The site on nucleoid-associated protein EWM49_01135, from the Terrabacteria group, poses a mixed chemical problem. Its helices present greasy, flexible methionines interspersed with glutamines, lysine and glutamate, so a binder has to cover hydrophobic surface while accommodating the polar groups beside it.

The target, possibly one domain of the full protein: MSSSMQKLMQQAQKMKREMQKAQEALNAKEFSVTKGGGVTVAMLGSKEVVEVTIDEDLFDKDNKEMVETLIIMAFNECIEQINAEEAAINEAITGSATGLF

The starting design, an 80-residue helical minibinder: GEEELQALIVKFLVLVAVEADYDDDFLPRRILEIAEAEDPAAAVADIYRDHNERVAGRDSLRKRQAEELYDEIQRRLAAL

The two are predicted to dock like this:
């Protein structure tokens, strides 16, 4: 095995370890979104839902459809933030591979 | 050139290894296998097929990124 091949393999292993650490940190990070001033959704980066809170002032049958919409919006924004951060991690770590050549 | 292709292959293998949590010898073994292959496109295709079977049913950003890299790698190998 050549010296340059060994260096390539070592750098690939380093990238794997760094990406695993960053993904583990992301999985444990909390993302929280509040909509309409009273609907809060919190998710971990693993996409585990840890909190849904509806302000008492919004908890009325006349607000049912509005609250349902705000919940959907809050969940989707949490997922969007999580996906963006994961993409940034992957790009930052694999982008460093240009130095391999 | 060839340096860019090697970088794409390494990125692909790292994403695959993280997604499926392969053991510590996966990266050295697969890098060497592709480098020594008489048909590198077939070697990469075999790795991708085995990976897809292992992660079947998952929906993740890394799977989609790996697919994009795979397609680009195959396009570049076909052009050689």

Every structure and outcome here is inferred from a model's prediction of the interface, not measured. Each round mutates the parent sequence, meaning the best design so far.

## Round 1: L27S and R62M

The binder's Leu27, in helix 2, packs against target Ala12, Gln13 and Lys16. Its Arg62, in helix 4, hydrogen-bonds to Gln23 and forms a salt bridge with Glu86. With both replaced, predicted affinity drops sharply, and the model cannot place the binder reliably. Lost hydrophobic packing, lost polar bonds or both could be responsible.

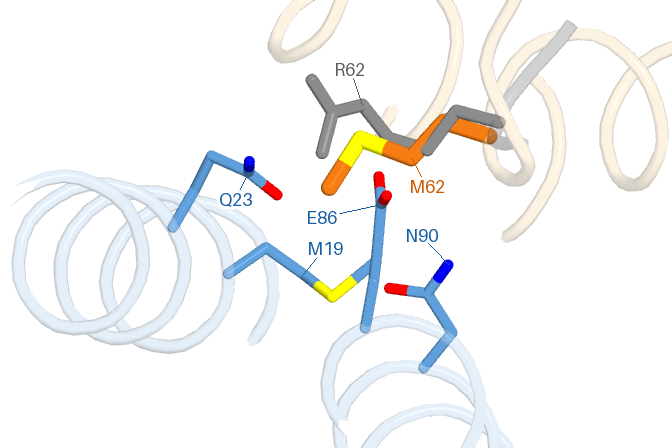
R62M beside target Met19, Gln23, Glu86 and Asn90, with the old side chain gray, the new one orange and target residues blue. Throughout, dashed lines are the polar contacts of just the one model drawn; a bond that most other predictions lack is treated as absent in the text.

## Round 2: L15E

Leu15, in the binder's helix 1, rests on target Met19 and Asn90. Glutamate here reduces predicted binding. It only grazes those residues and Thr94, while binder Arg62 picks up contact with Met19. A carboxylate is probably a poor substitute for leucine against methionine.

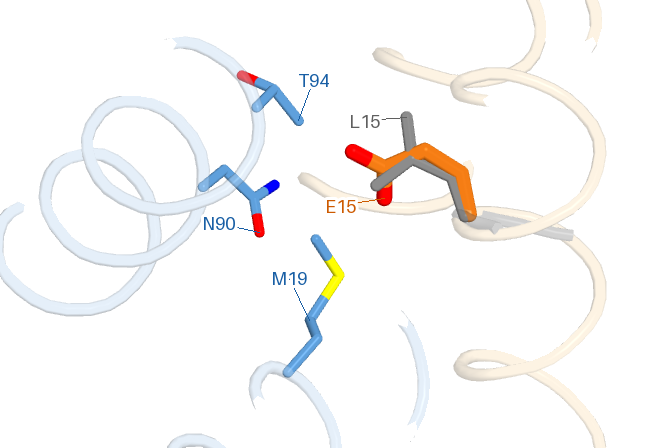
L15E with target Met19, Asn90 and Thr94.

## Round 3: L61H

Binder Leu61 lies against target Glu86 and Ala87 from helix 4. Predicted binding is essentially unchanged with histidine. The ring keeps only the Ala87 contact, suggesting that leucine's exact fit matters little.

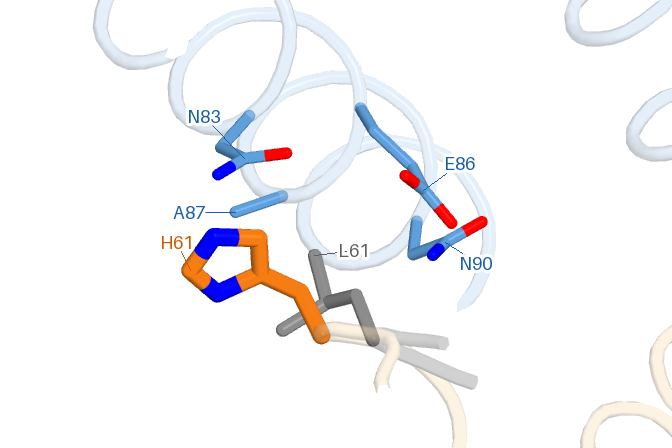
L61H with target Asn83, Glu86, Ala87 and Asn90.

## Round 4: E3K and V10F

In helix 1, binder Glu3 brushes target Phe101, and Val10 nestles among Leu8, Ala12 and Met15. The double mutant is far less likely to bind, by the model, and has no dependable pose. Phenylalanine may be too large for the space, though the charge reversal is not tested separately.

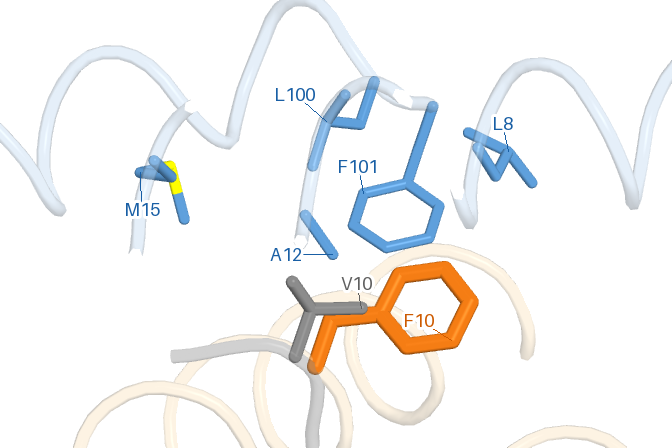
V10F with target Leu8, Ala12, Met15, Leu100 and Phe101.

## Round 5: K11Q and L61N

The binder's Lys11 leans on target Thr94, and its Leu61 on Glu86 and Ala87. Predicted affinity holds steady after these mutations. Gln11 keeps the Thr94 contact, while Asn61 packs against Glu86 and hydrogen-bonds to it and to the Asn83 backbone. The new bonds may merely offset the cost of taking polar groups out of water.

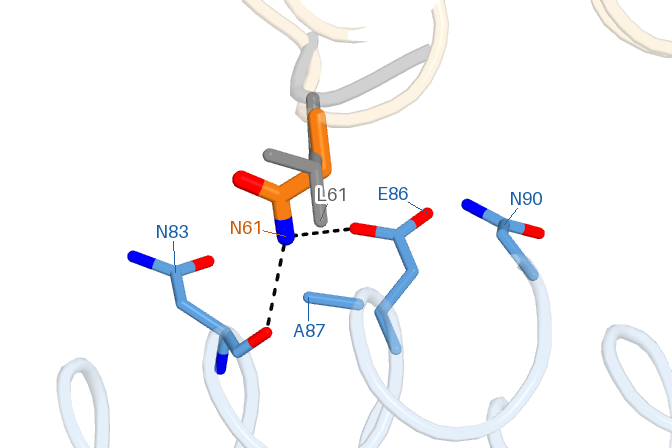
L61N with target Asn83, Glu86, Ala87 and Asn90.

## Round 6: D23A and I31V

Asp23, in a binder loop, has only glancing contact with target Lys16, while Ile31 in helix 2 sits on Met9. Predicted binding is greatly reduced, and no clear pose emerges. Valine may fall short of Met9, or the loop may need an acidic residue, but these modest contacts do not readily explain so large a loss.

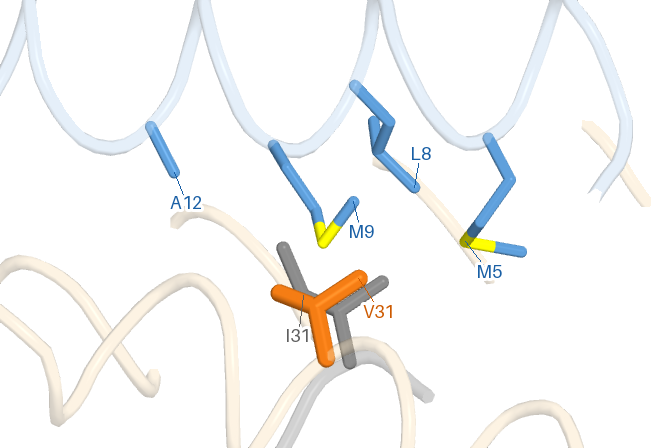
I31V with target Met5, Leu8, Met9 and Ala12.

## Round 7: V18A

Binder Val18, in helix 1, touches target Lys16, Met19 and Gln20. Trimming it to alanine causes a steep fall in predicted affinity, leaving the binder's position uncertain. Valine's two methyl groups likely fill an important space among these long side chains.

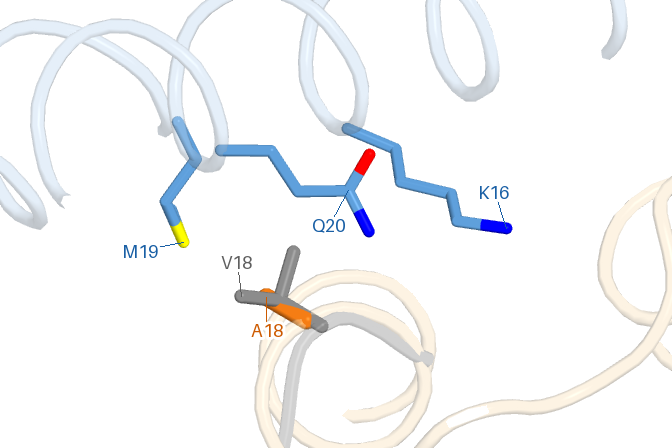
V18A with target Lys16, Met19 and Gln20.

## Round 8: E3Y

The binder's Glu3 only just reaches target Phe101. With tyrosine, the design is about as likely to bind, by the model. The new ring does pack against Phe101, but contact with this terminal, probably mobile residue seems to be worth little.

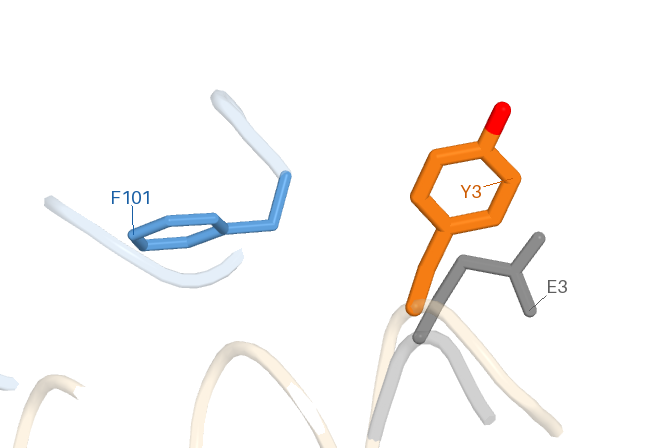
E3Y with target Phe101.

## Round 9: V10N and Y22L

Binder Val10 contacts target Leu8, Ala12 and Met15, and the loop residue Tyr22 hydrogen-bonds to Lys16 through its backbone. Predicted affinity decreases. Leu22 keeps the backbone bond, but Asn10 only skims Leu8, Met9 and Ala12. Elsewhere, binder Gln6 gains Met5 and Leu8, Lys11 shifts from Thr94 to Met15, and Asp24 loses its backbone bond to Gln13. A polar amide in a greasy patch is the likelier cause, although Y22L may contribute.

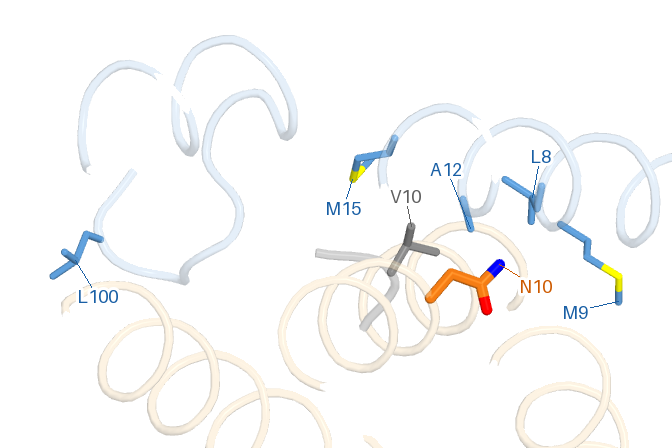
V10N with target Leu8, Met9, Ala12, Met15 and Leu100.

## Round 10: P28D and L61V

Pro28, in the binder's helix 2, packs against target Met9 and Gln13, while Leu61 meets Glu86 and Ala87. Predicted binding is improved, and this variant becomes the parent sequence. Asp28 retains only Met9, and Val61 adds Asn83 to leucine's contacts. The compact valine may sit more snugly, or aspartate may suit the start of its helix; neither mutation can be credited alone.

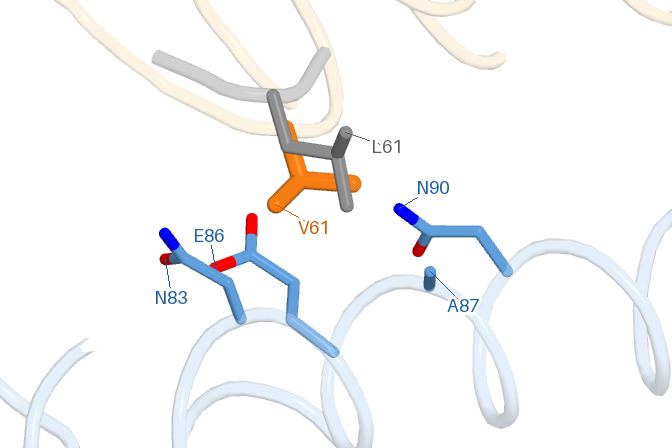
L61V with target Asn83, Glu86, Ala87 and Asn90.

## Round 11: K11E

Binder Lys11 rests against target Thr94. Reversing its charge leaves predicted affinity about where it was. Glu11 keeps that contact and hydrogen-bonds to Thr98, and binder Leu15 now reaches Thr94 too. Since lysine, glutamine and glutamate are all tolerated, charge seems unimportant here.

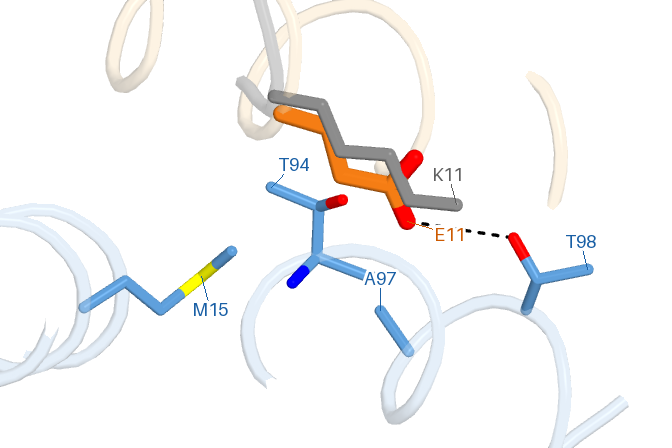
K11E with target Met15, Thr94, Ala97 and Thr98.

## Round 12: V18Q

Glutamine replaces the binder's Val18, which lies among target Lys16, Met19 and Gln20. The result is much less likely to bind, by the model. Gln18 touches Met19 and Gln20 but loses Lys16, while binder Gln65 gains a hydrogen bond to the Ala87 backbone. Taken with alanine, this suggests a need for valine's compact, branched hydrophobic shape.

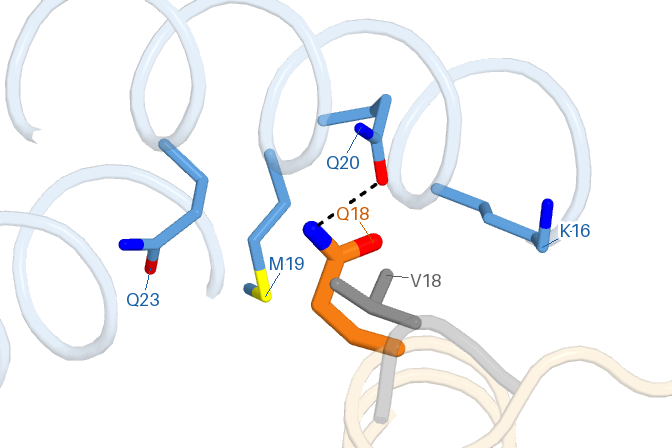
V18Q with target Lys16, Met19, Gln20 and Gln23.

## Round 13: E3Q and D23E

Binder Glu3 and Asp23 make faint contact with target Phe101 and Lys16, respectively. Predicted binding shows no real change. Neither replacement holds a lasting contact, and binder Asp24 loses its backbone bond to Gln13, so these interactions appear dispensable.

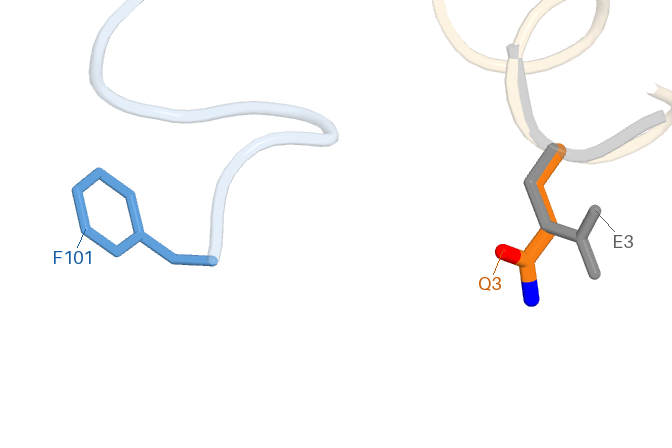
E3Q with target Phe101.

## Round 14: Q6E and D21G

In the current parent sequence, neither Gln6 in helix 1 nor Asp21 in the following loop consistently touches the target. Predicted affinity stays level when both are mutated. The replacements also stay clear of the target, and the bond from binder Asp24 to Gln13 again disappears without evident cost.

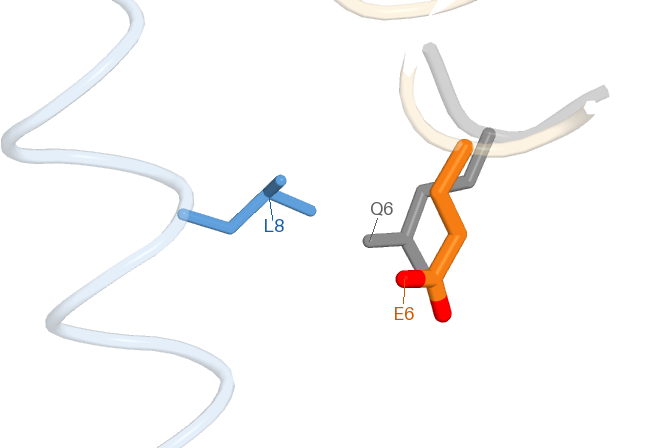
Q6E with target Leu8.

## Round 15: Q6A

Binder Gln6, which has no persistent partner on the target, is shortened to alanine. Predicted binding is effectively unchanged. Alanine makes no stable contact either, as expected for a position that probably faces mostly solvent.

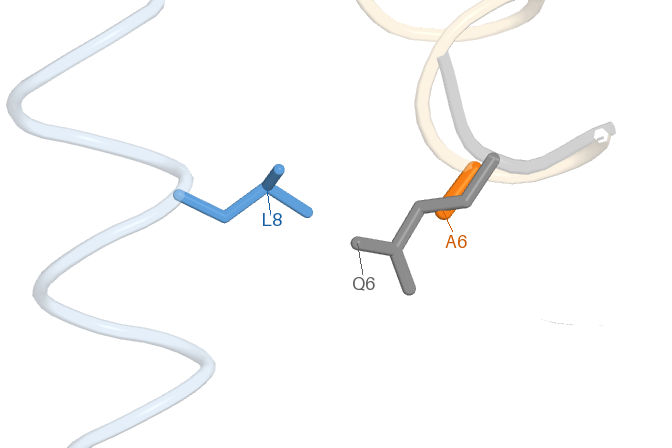
Q6A with target Leu8.

## Round 16: V14E and A17Q

In helix 1, binder Val14 is surrounded by target Ala12, Met15, Lys16 and Met19, and Ala17 lies against Lys16. Predicted affinity plunges, and the model finds no convincing arrangement. Burying a charge between methionines is a plausible cause, though the larger Gln17 could also crowd Lys16.

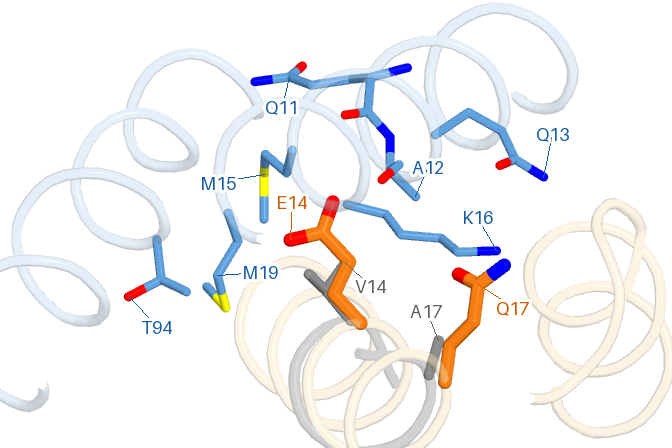
V14E and A17Q, laid onto the earlier design's pose, with target residues including Ala12, Met15, Lys16 and Met19.

## Round 17: R62T

Binder Arg62 packs against and hydrogen-bonds to target Gln23, and forms a salt bridge with Glu86. With threonine, predicted affinity increases, and the mutation is kept. Thr62 hydrogen-bonds to Gln23, Glu86 and Asn90, with a further backbone bond to Glu86, and binder Asp21 regains the hydrogen bond to Gln20 that it had in the starting design. A short side chain may organize these polar partners at less cost than a long, flexible arginine.

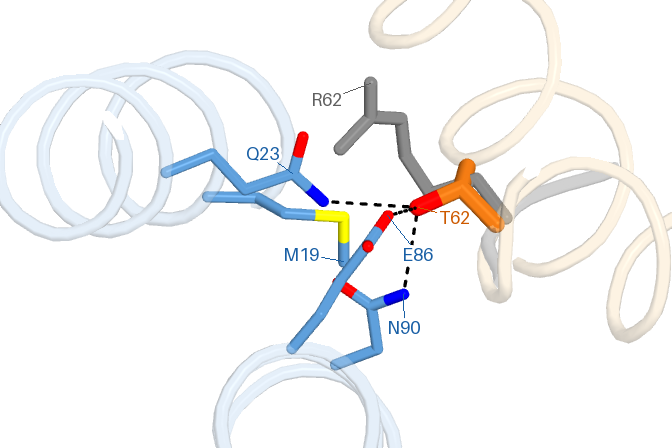
R62T with target Met19, Gln23, Glu86 and Asn90.

## What this target wants

The best design carries P28D, L61V and R62T. It is far more likely to bind than the starting design, by the model, and its interface is predicted with confidence.

Its sequence: GEEELQALIVKFLVLVAVEADYDDDFLDRRILEIAEAEDPAAAVADIYRDHNERVAGRDSVTKRQAEELYDEIQRRLAAL

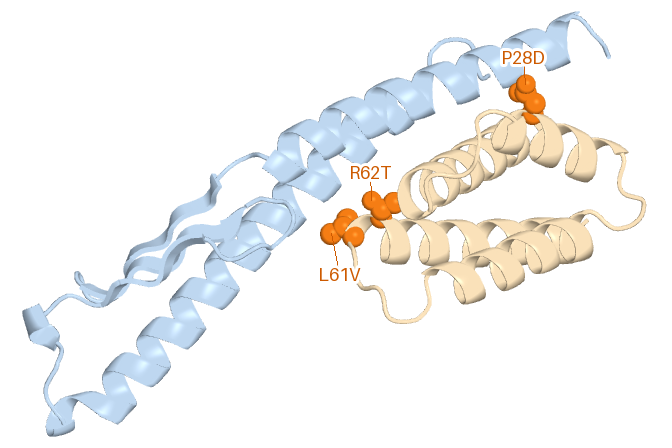
The final complex, with the target pale blue, the binder pale orange and side chains that differ from the start as orange spheres.

The predictions favor a hydrophobic ridge on binder helix 1, where Val10, Val14, Leu15 and Val18 cover the target from Leu8 to Gln20 and Leu15 also reaches Asn90. Shrinking Val18 or putting polar side chains at 15 or 18 lowers predicted affinity. Paired mutations suggest also avoiding bulk or polarity at 10 and charge at 14. Leu27 and Ile31 extend the hydrophobic surface over target Ala12 and Met9 and seem worth keeping, though neither is tested alone.

Against the polar patch of target Gln23, Glu86 and Asn90, the model prefers a small hydrogen-bonding threonine at binder position 62 to a salt-bridging arginine. Position 61 accepts varied side chains, with valine favored in combination with Asp28. Binder positions 3, 6 and 11 tolerate several substitutions, and extra contacts from 3 or 11 bring no predicted gain.